Replacements in a minibinder against a RelE/ParE family toxin

The target was a type II toxin-antitoxin system RelE/ParE family toxin from Cyanophyceae.

Target sequence: MTGLIPFSIEESENFKRSFKKLRKVHGDAFVELIVEVLEDLIADQYPPNSRQEPLPGKIDLPEGWTFHKLELRFAKGASGQIRLMYLVNSEMFVITPVWIYSHEQFTKRPADADLKSVIREILDC

Starting binder: MTREEKVRRDARRYAILFGEDDFEEFRRLFGLARLGRRERREAYRIFREEWAAVEAEKAARRRAR

Predicted starting complex, target first:
């Protein structure tokens, strides 16, 4: 019997929209990579290519939540430098993808105002 | 693995990761855009089965919290 996986993914509209934008650019191979990455996050929420990410502005997360950014190289150039931002609650065993983007779309990350709005919408805070 | 097995695995993955009941998007994401009419109907049946199963699992987890 395989072990129980306690973590689950709670989807977000912003992640879905941002994922669809990148899929249009990169196609099926990108989809396969990101599906595997998300499955791996279910098993290991803090892999070596992830770091806790600074919060946008002066927002406080509800208890148990932390904000992270995973770094991926899908292809050469800025369009292939992929970042996945996600939230983790280790008490509720939940991962919520927030935004997936390339360095062609954002040099560092999406604007703080947009990140703050999306996080507040996801966490109802 | 068989095509049916791959479709079922991918449909379950789609339901878990994206949480949408969008068969056309599922087909595009998982390379199933060029199915014949019969194969498309079978994929739709599998998609609906896996969607219902995953939604039931999510509801059960919410009740247990």
């Amino acid at each position: 019997m395989t072990g129980l996986i306690p973590f689950s993914i709670e989807e977000s509209e912003n992640f879905k929209r941002s994922f669809k934008k990148l899929r249009k650019v990169h196609g099926d191979a990108f989809v396969e990579l990101i599906v595997e990455v998300l499955e791996d996050l279910i098993a290991d929420q803090y892999p070596p290519n992830s770091r806790q990410e600074p919060l946008p502005g002066k927002i406080d997360l509800p208890e148990g939540w932390t904000f992270h950014k995973l770094e991926l190289r899908f292809a050469k150039g800025a369009s292939g430098q992929i970042r996945l931002m996600y939230l983790v609650n280790s008490e509720m065993f939940v991962i919520t993808p927030v935004w997936i983007y390339s360095h062609e779309q954002f040099t560092k990350r999406p604007a703080d105002a947009d990140l703050k709005s999306v996080i507040r919408e996801i966490l109802d805070c | 693995m068989t095509r049916e097995e791959k479709v079922r695995r991918d449909a379950r993955r789609y339901a878990i990761l994206f949480g949408e009941d969008d068969f056309e998007e599922f087909r595009r994401l998982f390379g199933l855009a060029r199915l014949g009419r019969r194969e498309r109907r079978e994929a739709y049946r599998i998609f609906r089965e896996e969607w219902a199963a995953v939604e039931a699992e999510k509801a059960a987890r919410r009740r247990a919290r």

All structures and binding effects here were predicted by computation, and none was measured.

The first mutant had histidine in place of Arg61, a residue of the binder's third helix that only grazed target Ser8. Introducing it increased the predicted affinity. His61 rested against target Ser8 and Phe93 and hydrogen-bonded to the backbone of Pro6 and Phe93, while binder Lys58 gained a hydrogen bond to the backbone of target Ile9. A compact polar ring probably suited this site better than a long, flexible chain. This mutant became the parent, the best design so far and the basis for further replacements.

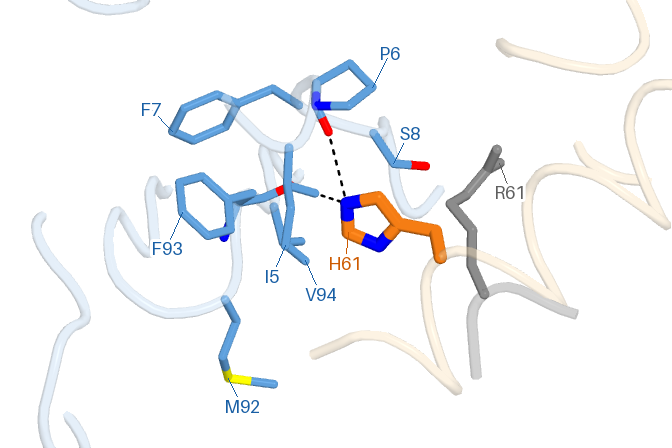
Histidine (orange) in place of binder Arg61 (gray), with target residues including Pro6, Ser8 and Phe93 in blue. Only one of the repeated predictions is pictured each time, with dashes for its possible hydrogen bonds; the text follows the consensus of the predictions, so the two can differ.

Binder Asp10, in the first helix, lay near the like charge of target Glu32. With tyrosine in its place, the binder was predicted to bind much less readily, and no reliable pose emerged. Any relief of repulsion may have been outweighed by the ring's bulk.

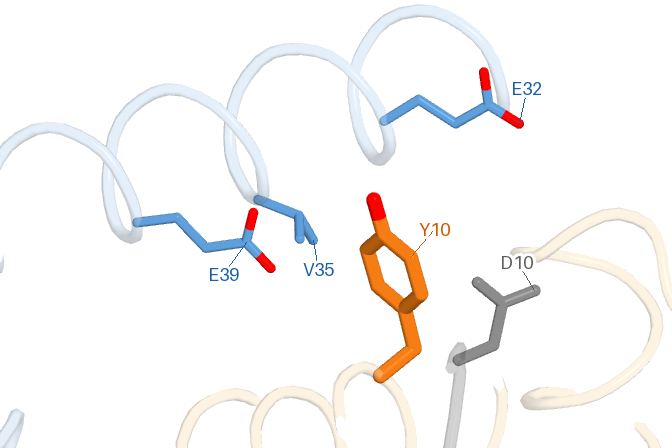
Tyrosine in place of binder Asp10, near target Glu32, Val35 and Glu39.

Alanine went in place of Arg28, in the binder's second helix, which made a backbone hydrogen bond with target Arg23. Carrying it, the binder was expected to bind like the parent. The bond survived, suggesting that the arginine side chain was dispensable, though binder Glu25 stopped packing against target Lys20. The parent was kept.

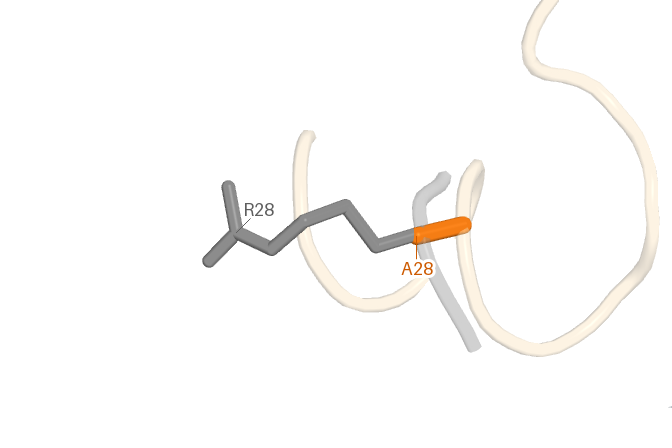
Alanine in place of binder Arg28, with no target residue near enough to show.

Phenylalanine was tried in place of binder His61, which touched target Pro6, Ser8 and Phe93. Introducing it decreased the predicted affinity. The ring only brushed target Ile5, Pro6, Met92 and Phe93. Binder Lys58 lost its bond to target Ile9, and binder Arg65 its salt bridge with target Glu10. Phenylalanine cannot reproduce histidine's side-chain hydrogen bonds, a likely cause of the decline.

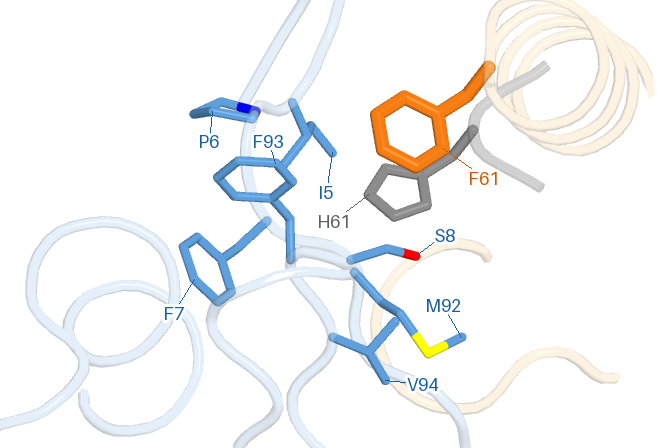
Phenylalanine in place of binder His61, near target Ile5, Pro6, Met92 and Phe93.

Leu17, in the binder's first helix, sat against target Val35 and Leu38. Given glutamate in its place, the binder was predicted to bind far less readily. The model could not place it with confidence, probably because burying a charge against hydrophobic side chains is costly.

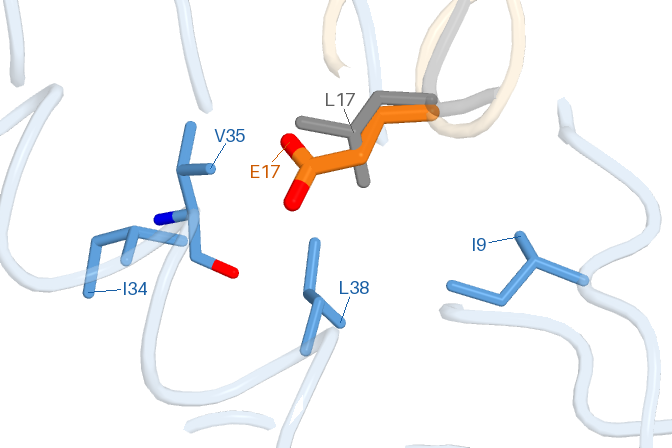
Glutamate in place of binder Leu17, overlaid on the parent's pose near target Val35 and Leu38.

Another mutant had tyrosine in place of binder His61, the residue bonded to the backbone of target Pro6 and Phe93. Carrying it, the binder was expected to bind much worse than the parent, and its pose was uncertain. Tyrosine and arginine can both donate hydrogen bonds, so histidine's advantage seemed to depend on size and geometry as well.

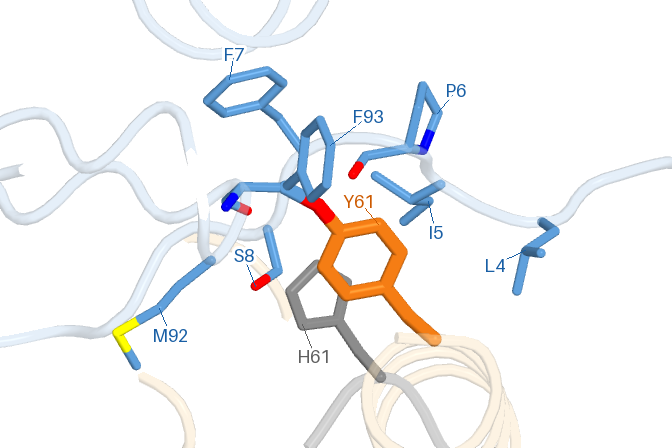
Tyrosine in place of binder His61, near target Pro6, Ser8 and Phe93.

Asparagine went in place of Phe18, in the binder's first helix, which lay against target Lys16 and Phe19 and made a backbone hydrogen bond with that lysine. Introducing it sharply decreased the predicted affinity and left no dependable pose. A small polar amide presumably could not cover the nonpolar surface that the ring had.

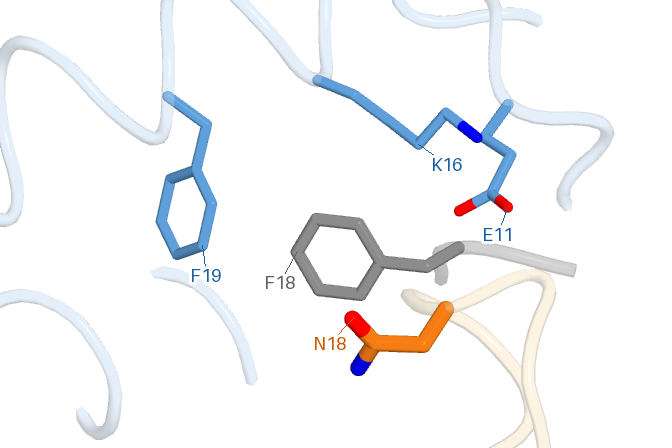
Asparagine in place of binder Phe18, near target Lys16 and Phe19.

Leu29, in the binder's second helix, lightly touched target Lys20, Arg23, Asp28 and Val31. With arginine in its place, the binder was predicted to bind much less readily, with no settled position on the target. A long, positive side chain may have been repelled by target Lys20 and Arg23.

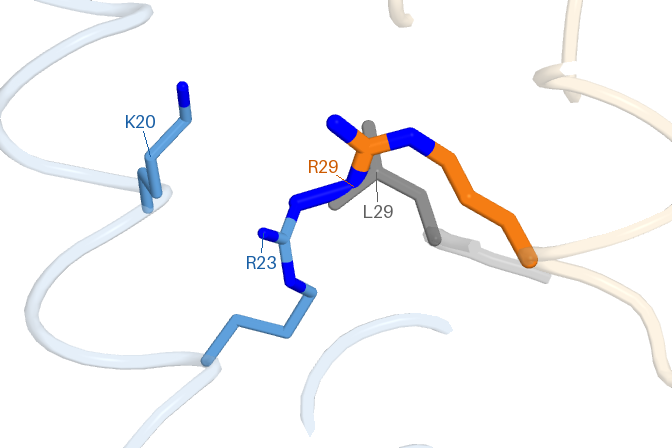
Arginine in place of binder Leu29, near target Lys20 and Arg23.

Lysine was tried in place of Gly19, a binder loop residue that skimmed target Glu11. Carrying it, the binder was expected to bind far worse than the parent, and no trustworthy complex was found. Although lysine could in principle pair with the glutamate, the loop may have needed glycine's small size or backbone freedom.

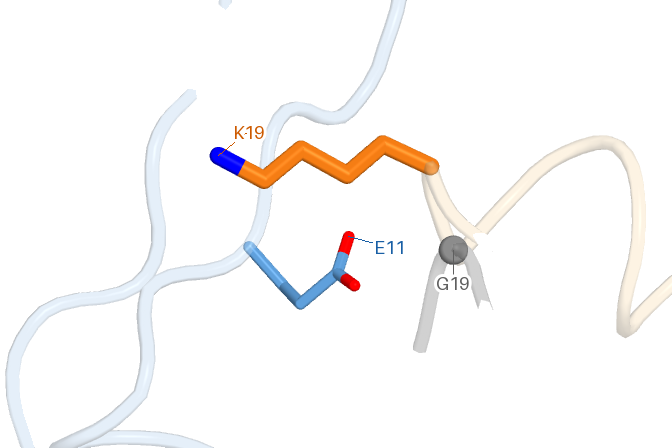
Lysine in place of binder Gly19, near target Glu11.

Proline went in place of Glu25, in the binder's second helix, which leaned on target Lys20 and formed a salt bridge with it. Introducing it decreased the predicted affinity. Pro25 made no lasting contact with the target, and binder Lys58 lost its bond to target Ile9. The missing charge pair could account for this, as could proline's tendency to disturb helices.

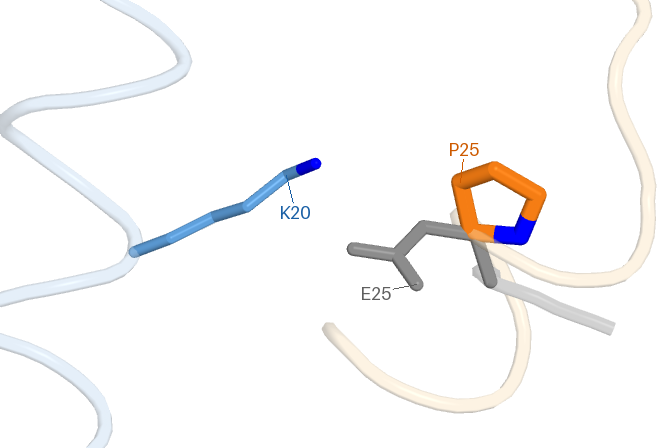
Proline in place of binder Glu25, near target Lys20.

Ile16, in the binder's first helix, rested against target Ile9. Given lysine in its place, the binder was predicted to bind more readily. The lysine only grazed Ile9, so the contacts did not explain the gain. This mutant became the parent, carrying Lys16 along with His61.

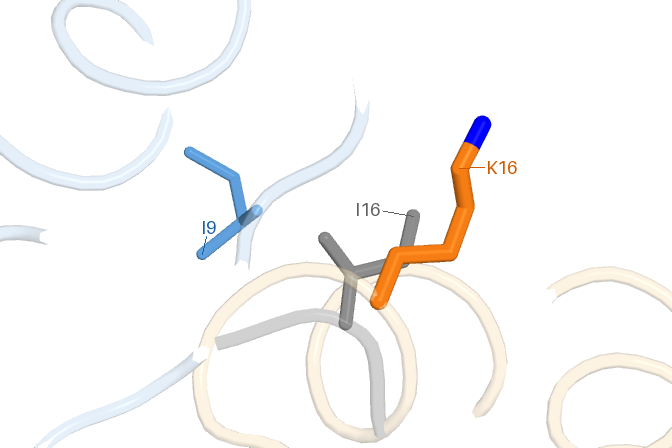
Lysine in place of binder Ile16, near target Ile9.

Phenylalanine was tried in place of Lys58, in the binder's third helix, which in this parent formed a salt bridge with target Glu11. Carrying it, the binder was expected to bind much worse than the parent, and its placement was unreliable. A stiff, uncharged ring was probably a poor partner for this polar part of the target.

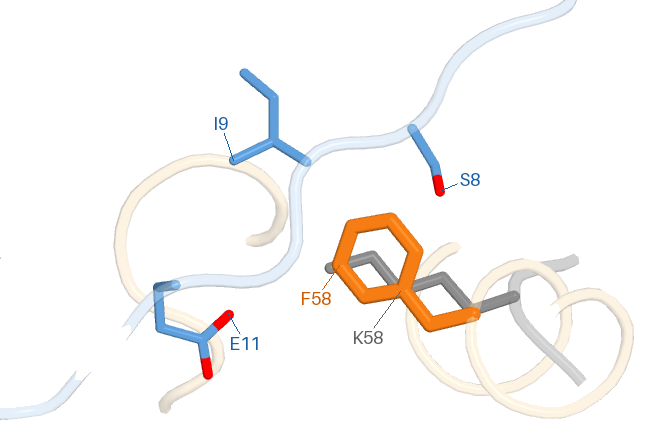
Phenylalanine in place of binder Lys58, near target Ser8, Ile9 and Glu11.

Histidine went in place of Glu20, a binder loop residue that lay along target Lys16 and made a salt bridge with it. Introducing it greatly decreased the predicted affinity, and no convincing pose remained. Histidine is mostly neutral, so the target lysine likely lost a useful countercharge.

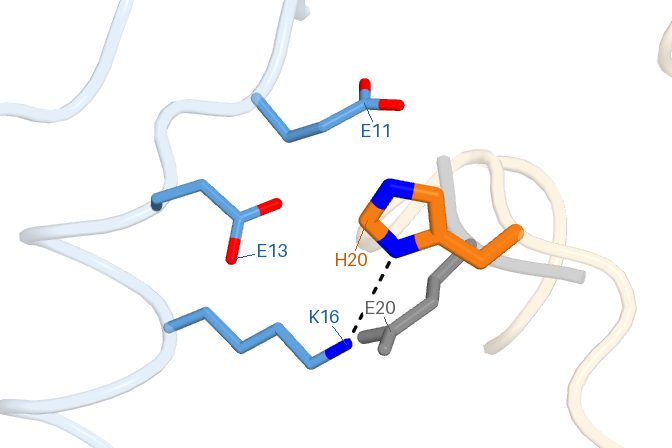
Histidine in place of binder Glu20, near target Glu11, Glu13 and Lys16.

Arg13, in the binder's first helix, lay against target Val35 and Glu39 and formed a salt bridge with the latter. With tryptophan in its place, the binder was predicted to bind much more readily. Trp13 packed against target Ile9, Val35, Leu38, Glu39 and Ile42 and hydrogen-bonded to Glu39. Binder Lys6 gained a salt bridge with target Glu32, and binder Arg9 with Glu32 and Glu39. Some packing was lost, between binder Leu17 and target Val35, binder Phe18 and target Phe15, and binder Glu20 and target Lys16. The broad indole probably covered the hydrophobic patch better while still offering Glu39 a polar partner. This mutant became the parent.

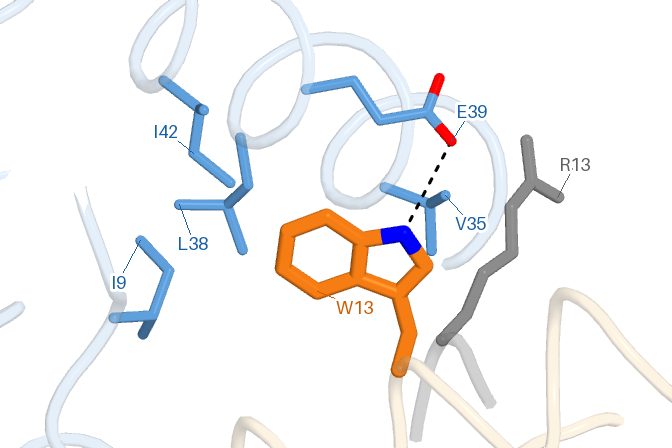
Tryptophan in place of binder Arg13, near target Ile9, Val35, Leu38, Glu39 and Ile42.

Threonine was tried in place of Val7, in the binder's first helix, which had no persistent contact with the target. Carrying it, the binder was expected to bind like the parent. Thr7 also stayed clear of the target, which probably explained the indifference, and it was not kept.

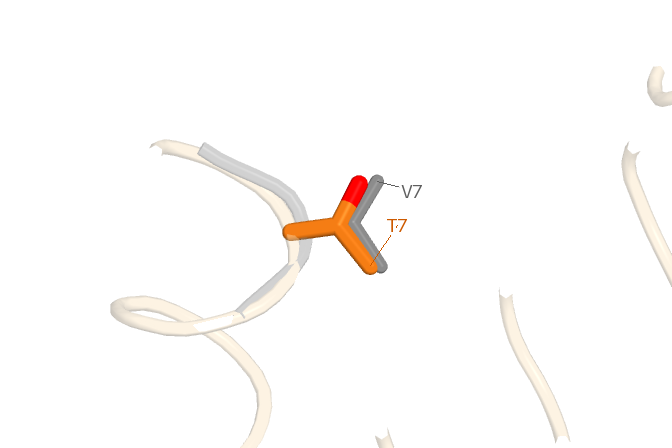
Threonine in place of binder Val7, with no target residue near enough to show.

Arginine went in place of Glu55, a residue of the binder's third helix with no regular partner on the target. Introducing it left the predicted affinity about unchanged. Arg55 found no partner either. Binder Lys58 bonded to the backbone of target Ile9 and binder Arg62 paired with target Glu10, while binder Ala64 left target Ile5. These shifts brought no evident net benefit, and the parent stayed.

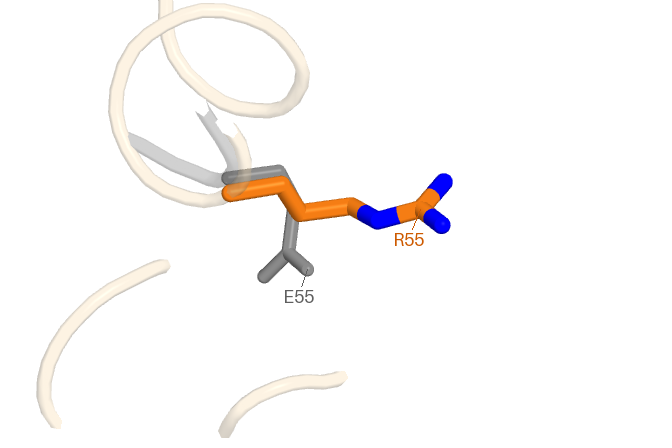
Arginine in place of binder Glu55, with no target residue near enough to show.

Binder Phe18 now packed against target Lys16, Phe19 and Lys20, still with its backbone hydrogen bond. Given isoleucine in its place, the binder was predicted to bind less readily. The pose shifted, and Ile18 only brushed target Phe19, Lys20 and Arg23. Binder Lys6 and Arg9 lost their earlier salt bridges, although Arg9 paired with target Glu36 and packed against Glu39, and binder Lys16 bonded to the backbone of target Ile9. Together with the asparagine mutant, this suggested that the site favored a flat aromatic ring beyond hydrophobicity alone.

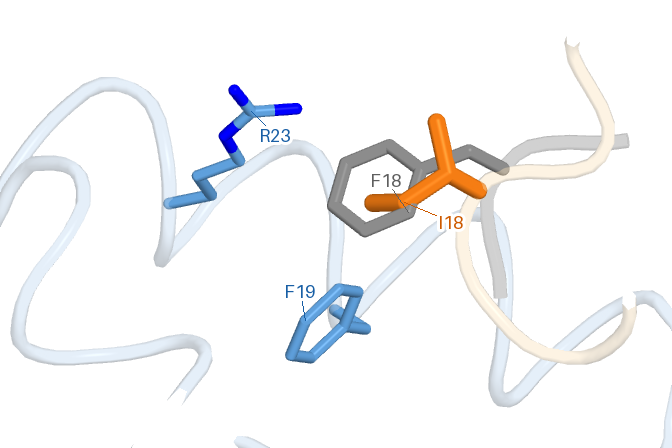
Isoleucine in place of binder Phe18, near target Phe19 and Arg23, with the parent overlaid on the mutant's pose.

Valine was tried in place of binder Leu29, which in this parent rested on target Lys20 and made a backbone hydrogen bond with target Arg23. Carrying it, the binder was expected to bind like the parent. Val29 kept both contacts and also reached target Phe19. The site apparently accepted either modest hydrophobic residue, unlike arginine, and leucine was retained.

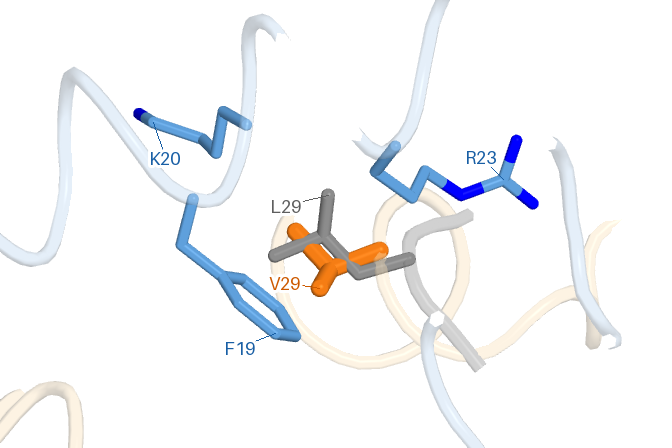
Valine in place of binder Leu29, near target Phe19, Lys20 and Arg23.

The best design overall carried tryptophan in place of Arg13, lysine in place of Ile16 and histidine in place of Arg61. It was predicted to bind far better than the starting binder, with a confidently modelled interface.

Final binder: MTREEKVRRDARWYAKLFGEDDFEEFRRLFGLARLGRRERREAYRIFREEWAAVEAEKAAHRRAR

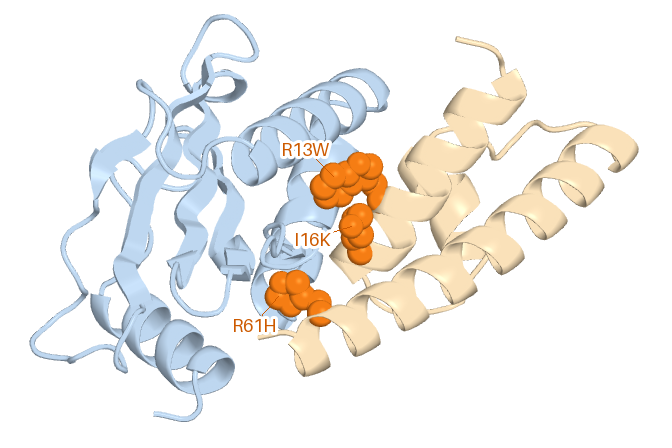
The whole final complex, with the target pale blue, the binder pale orange and the side chains that differ from the start as orange spheres.

The predictions favored hydrophobic cover for the target's helices: tryptophan at binder position 13 over target Ile9, Val35, Leu38 and Ile42, leucine at 17 against target Phe15 and Leu38, phenylalanine at 18 against target Phe19, and leucine or valine at 29. Around these, they favored complementary charges, with binder Glu20 and Glu25 facing target Lys16 and Lys20, and binder Lys6 and Arg9 facing target Glu32 and Glu39, though the latter two binder positions were never varied. Histidine at binder position 61 best suited the backbone of target Pro6 and Phe93, and lysine at 16 was preferred for unclear reasons. Binder positions 7, 28 and 55 tolerated the replacements tried. The predictions argued against glutamate at 17, arginine at 29, smaller nonaromatic residues at 18, bulky rings at 10, 58 or 61, lysine in place of Gly19, and giving up the glutamates at 20 and 25.